Side-chain swaps in a minibinder against a peptidase M23 domain-containing protein

The starting design was a helical minibinder of 94 residues, modelled with its first two helices against the strands and loops of a peptidase M23 domain-containing protein from Pseudomonadota. All structures and binding outcomes described here were computed, and none was measured.

Target sequence: MNRRDSMSKLKAAATKPAPAKPAPDKPEFKMAAKVETAAKVTPADDADDTARTPGSGPQFRAPVRGRVISGFGPKPGGARNDGVNFAVPEGTGVRAAEDGVVAYAGNELKGYGNLVLIKHADGYVTAYAHNSELMVKRGDTVRRGQIVAKAGQSGGVSTPQLHFEIRKGSQPVDPSQYVAGL

Starting binder sequence: QDEEAEEELELYLSELSKTFSKDIVWRLILLLTGRGFTAIDLPELLGLYSRADPDYRDETPDEDTSWLLSEGVSPDELRRAFRRARRRFRRRQQ

Predicted complex (target, then binder):
């Protein structure tokens, strides 16, 4: 019996009994639990929360105060910036742009260094890259303005900075359309 | 237990980022961490939707799965990345 025969038997078994429900959808359940827990977490530095306006599409807060050193879109050399980069000192507190649940905290994605991804309502995800230290773990509920990382230089960037992305699903979108004052 | 499962997931994501583009890995992360798919289930699901099997061709995959299929993500590539991650995980345990 060679491997092709074994794979054929495996494929037949996999196609017959499997999925009445090939896409179990759990994000709504997790998001609901996240919202209740996040209400207790932010005692400090809420100045940017007062800029939030109800009734408009998603309005994220800026994750740091810093000068934009690279904007969204095409860059020289043919690459693109899928987000925006802020010049900030190493160690600067990086704040969640909105309530959410941490989908990822680690350094496995090349070029990002120490990275946090936070999933928000309506299919939005924010990314916080080049950190020197991560302050959260996957599965943590976070509130808008909560410190989730300290900015740094990880992932091979030449100066201390935060790389910040907003994505709807997997599509990067221009943060200046979602963050007041950008 | 939770710590071992988290380390195995981290190693899997590391192997995926060697294989796939940044945008594909982003979507895979969101499926694995935000929607509760396992490293074993996801390749099987993609394989079922990509086949001409009539039992599964009439089902509409969700948006995340549809996008991965449209980008040409292969179940075999996912399985290979998982096997590499499992080898690394086992080495770290001893």
């Amino acid at each position: 019996m060679n491997r092709r025969d074994s794979m054929s038997k495996l494929k037949a078994a996999a196609t017959k009994p499997a999925p009445a429900k090939p896409a179990p959808d759990k994000p709504e359940f997790k998001m609901a639990a996240k919202v209740e827990t996040a209400a207790k977490v932010t005692p400090a530095d809420d100045a940017d929360d007062t800029a939030r306006t109800p009734g408009s599409g998603p309005q994220f807060r800026a994750p740091v105060r810093g000068r934009v050193i690279s904007g969204f879109g095409p860059k020289p050399g043919g690459a693109r910036n899928d987000g925006v980069n802020f010049a900030v000192p190493e160690g600067t507190g990086v704040r969640a742009a909105e309530d959410g649940v941490v989908a990822y905290a680690g350094n496995e994605l090349k070029g990002y260094g120490n990275l946090v991804l936070i999933k928000h309502a309506d299919g939005y995800v924010t990314a916080y890259a080049h950190n020197s230290e991560l302050m959260v773990k996957r599965g943590d509920t976070v509130r808008r303005g909560q410190i989730v990382a300290k900015a740094g230089q990880s992932g091979g960037v030449s100066t201390p900075q935060l790389h910040f992305e907003i994505r709807k699903g997997s599509q990067p979108v221009d943060p200046s359309q979602y963050v007041a004052g950008l | 237990q939770d710590e071992e499962a988290e380390e195995e997931l981290e190693l899997y994501l590391s192997e995926l980022s060697k294989t796939f583009s940044k945008d594909i890995v982003w979507r895979l992360i969101l499926l694995l961490t935000g929607r509760g798919f396992t490293a074993i289930d996801l390749p099987e699901l993609l394989g079922l939707y990509s086949r001409a099997d009539p039992d599964y061709r009439d089902e509409t995959p969700d948006e995340d799965t549809s996008w991965l299929l449209s980008e040409g993500v292969s179940p075999d590539e996912l399985r290979r990345a998982f096997r590499r991650a499992r080898r690394r995980f086992r080495r770290r345990q001893q």

On the binder's first helix, Glu6 formed a salt bridge with target Arg138, Leu13 rested on target Tyr104, and Glu10 lay near the like-charged target Glu108. On the second, Val25, Trp26, Ile29 and Leu30 covered a largely hydrophobic target patch that included Leu109, Tyr112, Leu117 and Val125. Each candidate was compared with the best design so far, called the parent sequence. Swapped residues are always the binder's.

The first candidate had arginine in place of Glu10 and isoleucine in place of Leu68, and computed binding went up. The binder adopted a different pose, with Arg10 forming a salt bridge to target Glu108. Turning repulsion into attraction plausibly helped, since position 68 made no steady contact, but the swaps were not separated. This became the parent sequence.

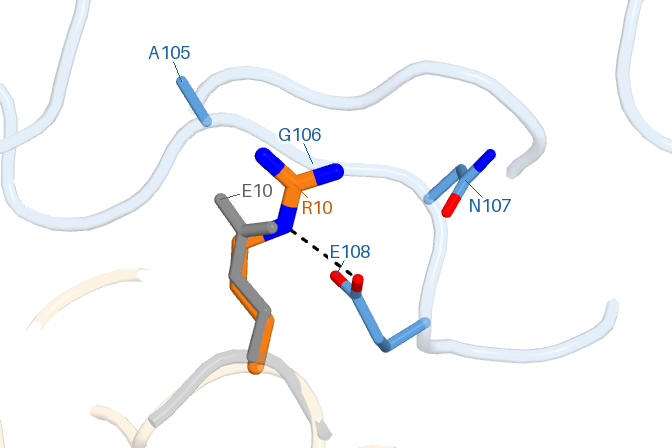
Arginine (new, orange) in place of Glu10 (old, gray) near target Ala105 and Glu108 (blue), with the old binder laid onto the new pose. Only one of the repeated predictions is pictured each time, with dashes for its possible hydrogen bonds; some don't hold up in repeat predictions, and the text doesn't count them.

With histidine in place of Glu6, leucine in place of Tyr49 and lysine in place of Arg57, computed binding went down. No reliable pose emerged. Of the replaced residues, only Glu6 had held a steady target contact, so losing its charge pairing with Arg138 was a possible cause.

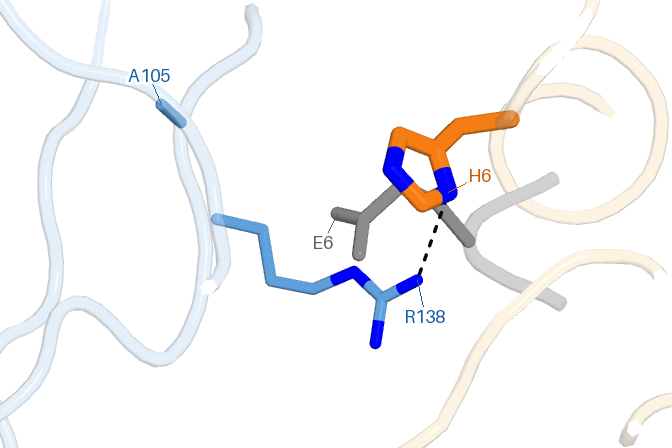
Histidine in place of Glu6, with target Ala105 and Arg138.

Leucine in place of Glu6, together with alanine in place of Leu13, sent computed binding far down. The binder could not be placed with confidence. Leucine cannot pair electrostatically with target Arg138, and alanine offers little surface to target Tyr104, so either swap may have contributed.

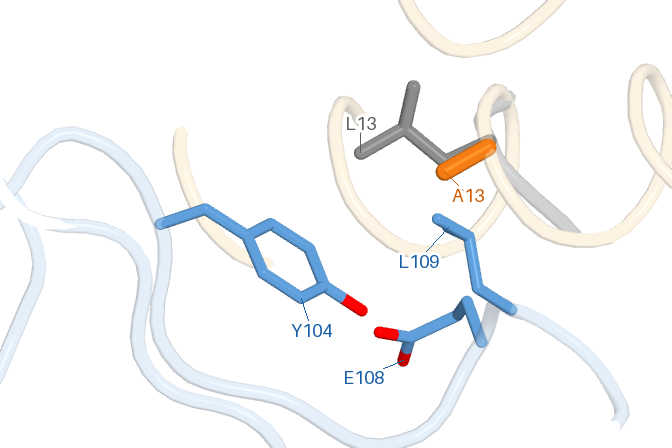
Alanine in place of Leu13 near target Tyr104, Glu108 and Leu109, with the variant laid onto the earlier pose.

Serine in place of Glu44 left computed binding about the same. The pose shifted, the third-helix contact with target Met7 disappeared, and binder Thr33 left target Arg138. Neither contact appeared essential, and the parent sequence was kept.

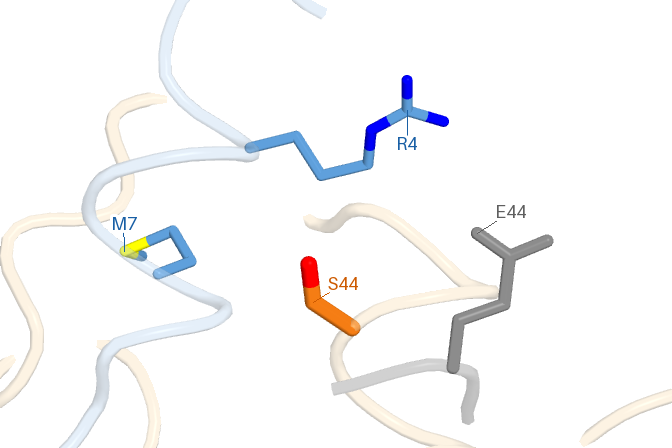
Serine in place of Glu44 near target Arg4 and Met7, with the old binder laid onto the new pose.

Computed binding fell steeply with isoleucine in place of Arg27. This second-helix arginine had leaned on target Ser170 and hydrogen-bonded to it, whereas the variant had no dependable pose. A shorter, branched, nonpolar side chain seemed poorly suited to that polar loop.

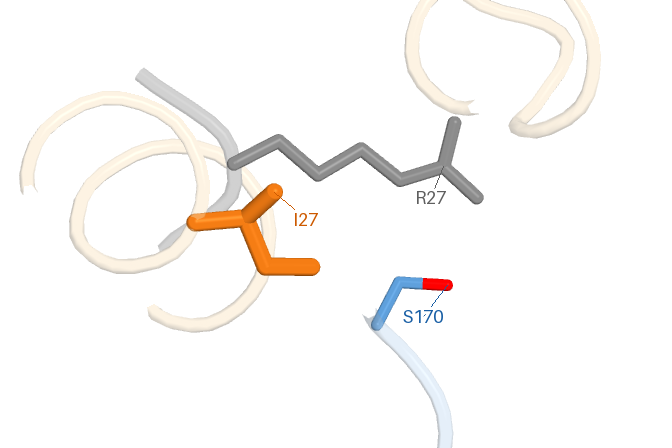
Isoleucine in place of Arg27, with target Ser170.

The next candidate carried tyrosine in place of Leu9 and proline in place of Lys22, and computed binding rose. Both positions kept their target partners, Arg138 and Tyr112 respectively. The pose shifted, and binder Trp26 lost its hydrogen bond to Tyr112. An aromatic ring can lie against arginine, and proline can favor the start of a helix, but the contacts did not reveal which swap helped. Both were carried forward.

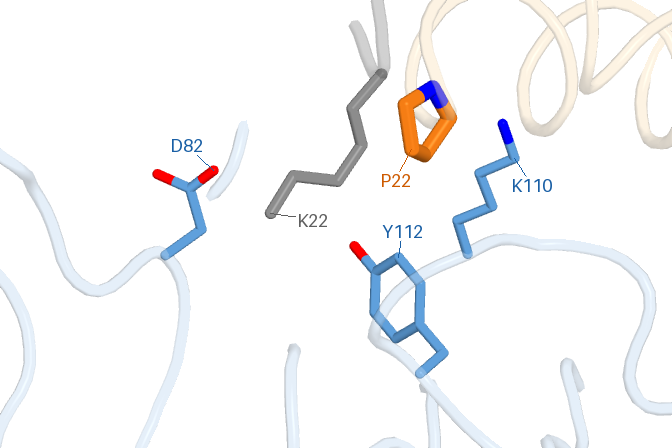
Proline in place of Lys22, with target Asp82, Lys110 and Tyr112.

Tyrosine in place of Arg27 and tryptophan in place of Thr65 lowered computed binding. In a shifted pose, Tyr27 still lay against target Ser170, while position 65 had no steady contact before or after. The contacts left the decline unexplained.

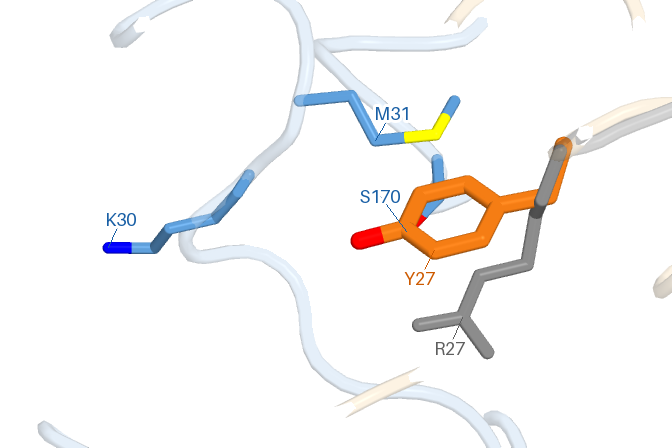
Tyrosine in place of Arg27 near target Lys30, Met31 and Ser170, with the old binder laid onto the new pose.

With methionine in place of Arg10, leucine in place of Pro22 and lysine in place of Leu45, computed binding went down. Met10 touched target Tyr104 and Glu108 but lacked arginine's salt bridge and its hydrogen bond to the target's Ala105 backbone. Position 22 moved from target Tyr112 to Leu109, and position 45 lost a faint contact with target Pro17. No single swap could be blamed.

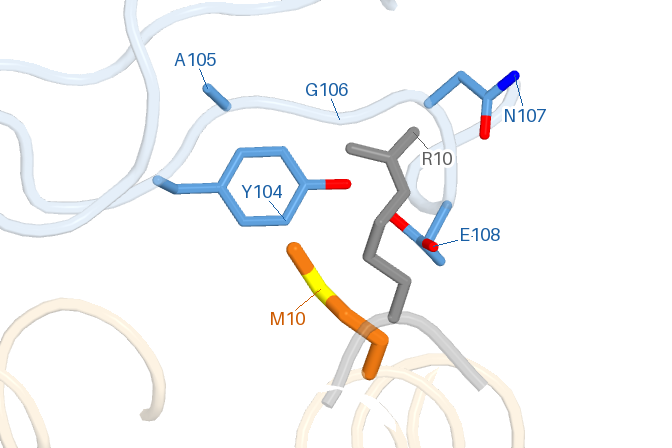
Methionine in place of Arg10, with target Tyr104, Ala105 and Glu108.

Leucine in place of Glu6, this time alone, reduced computed binding. Leu6 only grazed target Arg138, and as the pose shifted, binder Arg10 lost its hydrogen bond to target Ala105. This suggested that the salt bridge helped to seat the first helix, consistent with the earlier swaps at position 6.

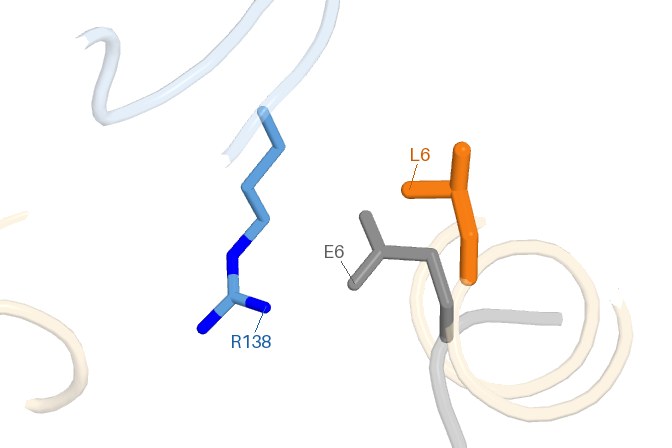
Leucine in place of Glu6 near target Arg138, with the old binder laid onto the new pose.

Computed binding declined with leucine in place of Ile29 and lysine in place of Asp64. Leu29 still met target Tyr104, and position 64 made no steady contact. The shifted pose, however, brought binder Asp23 near target Asp82 and binder Arg27 near target Arg167. These like-charge pairings may have contributed.

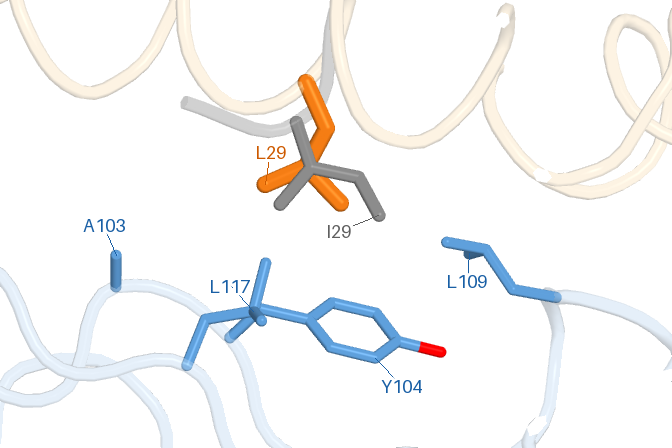
Leucine in place of Ile29, with target Ala103, Tyr104, Leu109 and Leu117.

Histidine in place of Asp58 made little difference to computed binding. Although the pose shifted, neither residue at this loop position engaged the target steadily, and the swap was not retained.

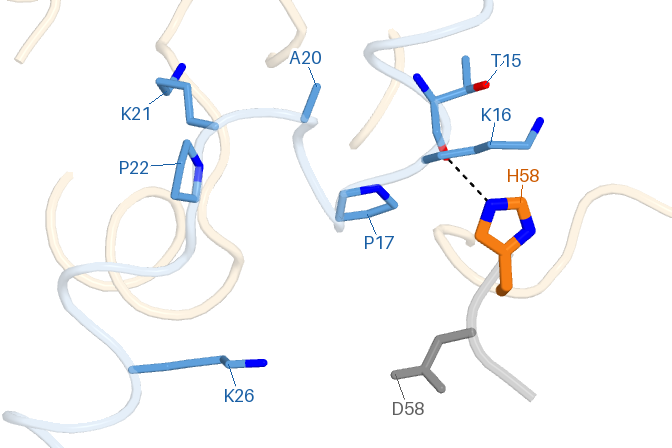
Histidine in place of Asp58, with target residues including Lys16, Pro17 and Lys21.

With isoleucine in place of Trp26, computed binding went up. The smaller side chain kept target Leu109, Tyr112, Leu117 and Arg167 as neighbors but no longer reached Ala127 or Glu165. The pose shifted, and binder Ser17 gained a hydrogen bond to the target's Lys110 backbone. The rise came even though the like-charge pairings at binder Asp23 and Arg27 appeared here too. A compact hydrophobic residue may have let the helices settle better than the bulky indole did. This candidate became the parent sequence.

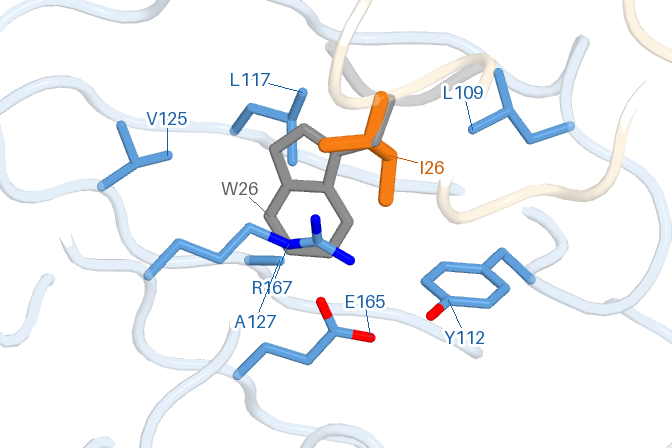
Isoleucine in place of Trp26, with target Leu109, Tyr112, Leu117, Ala127, Glu165 and Arg167.

Histidine in place of Ser17 left computed binding essentially level. Near the end of the first helix, His17 rested on target Leu109 and Lys110 and kept the backbone hydrogen bond to Lys110, but lost the one to Glu108. Binder Thr38 also met target Leu10 in the shifted pose. Gains and losses may have cancelled, and serine was kept.

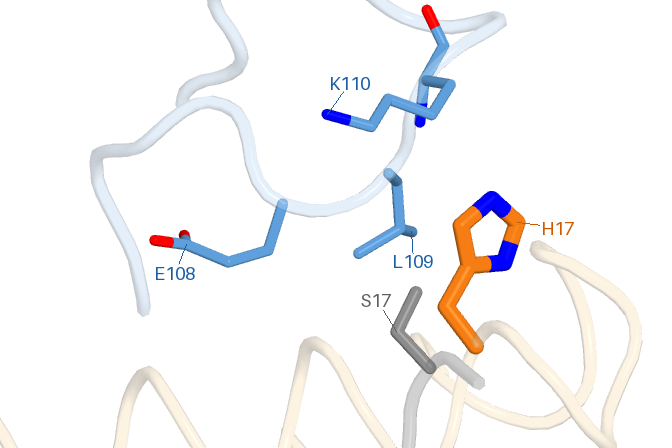
Histidine in place of Ser17, with target Glu108, Leu109 and Lys110.

Another candidate combined tyrosine in place of Arg10, alanine in place of Ser14 and asparagine in place of Asp23, and computed binding increased. Tyr10 gave up the salt bridge but spread across target Tyr104, Ala105 and Glu108, keeping the hydrogen bond to the Ala105 backbone. Ala14, like serine, only brushed target Glu108. Asn23 exchanged a salt bridge with target Arg167 for a hydrogen bond and removed the repulsion with target Asp82. As the pose shifted, binder Ser17 lost its bond to target Lys110, Ile26 left target Tyr112, and Arg27 moved away from target Arg167. Broader packing and reduced repulsion were both plausible explanations, and all three swaps were carried forward.

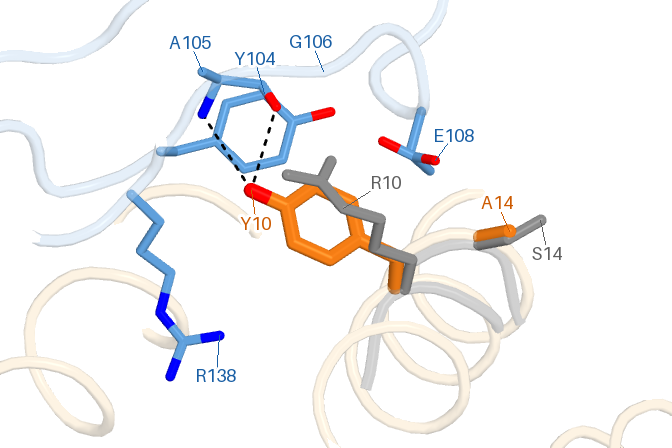
Tyrosine in place of Arg10 and alanine in place of Ser14 near target Tyr104, Ala105 and Glu108, with the old binder laid onto the new pose.

Arginine in place of Tyr10, paired with valine in place of Trp67, drove computed binding far down. In a different pose, Arg10 recovered its salt bridge with target Glu108 and hydrogen-bonded to the Ala105 backbone, but did not pack against target Tyr104. Position 67 had no steady target contact, although removing a tryptophan might have disturbed the binder's own fold. The loss could not be assigned to either swap.

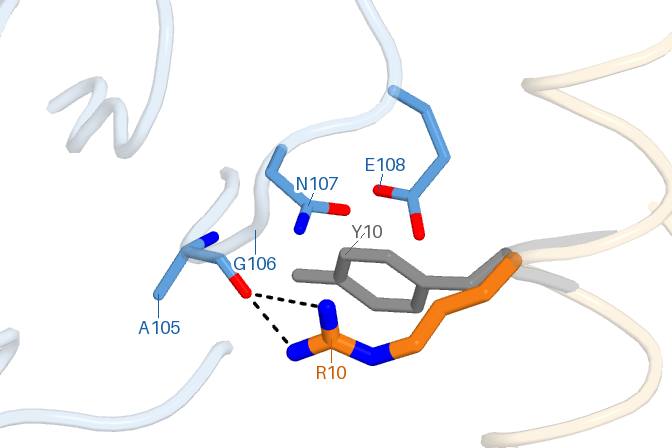
Arginine in place of Tyr10 near target Ala105 and Glu108, with the old binder laid onto the new pose.

The best design overall was therefore the candidate that introduced Tyr10, Ala14 and Asn23, having inherited Tyr9, Pro22, Ile26 and Ile68. Its computed binding was far above that of the starting design, and its interface was predicted with confidence.

Final binder sequence: QDEEAEEEYYLYLAELSKTFSPNIVIRLILLLTGRGFTAIDLPELLGLYSRADPDYRDETPDEDTSWILSEGVSPDELRRAFRRARRRFRRRQQ

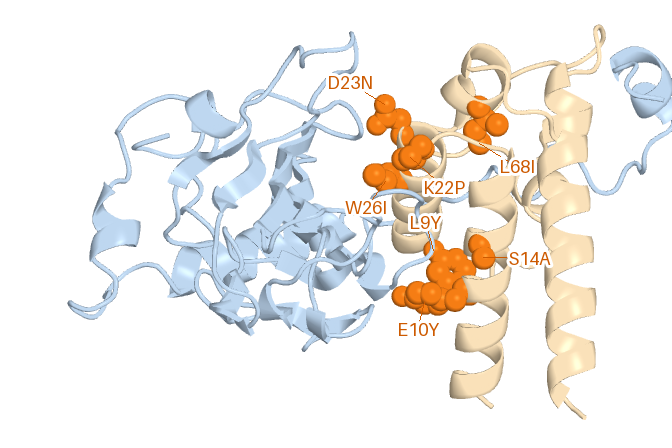
The whole final complex, with the target pale blue, the binder pale orange and side chains that differ from the start as orange spheres.

For this target, the predictions favored an interface carried by the binder's first two helices. Single swaps supported an acidic residue at position 6 opposite target Arg138, isoleucine over tryptophan at 26 against target Leu109 and Leu117, and arginine over isoleucine at 27 beside target Ser170. Combined swaps less directly favored tyrosine at 9 against target Arg138, an aromatic hydrogen-bonding residue at 10 by target Tyr104 and Ala105, proline at 22 on target Tyr112, and a neutral polar residue at 23 between target Asp82 and Arg167. Binder Leu13, Val25, Ile29 and Leu30 supplied the surrounding hydrophobic packing. The predictions argued against removing the charge at 6 or 27 and, more tentatively, against an acid at 10 facing target Glu108 or a small residue at 13.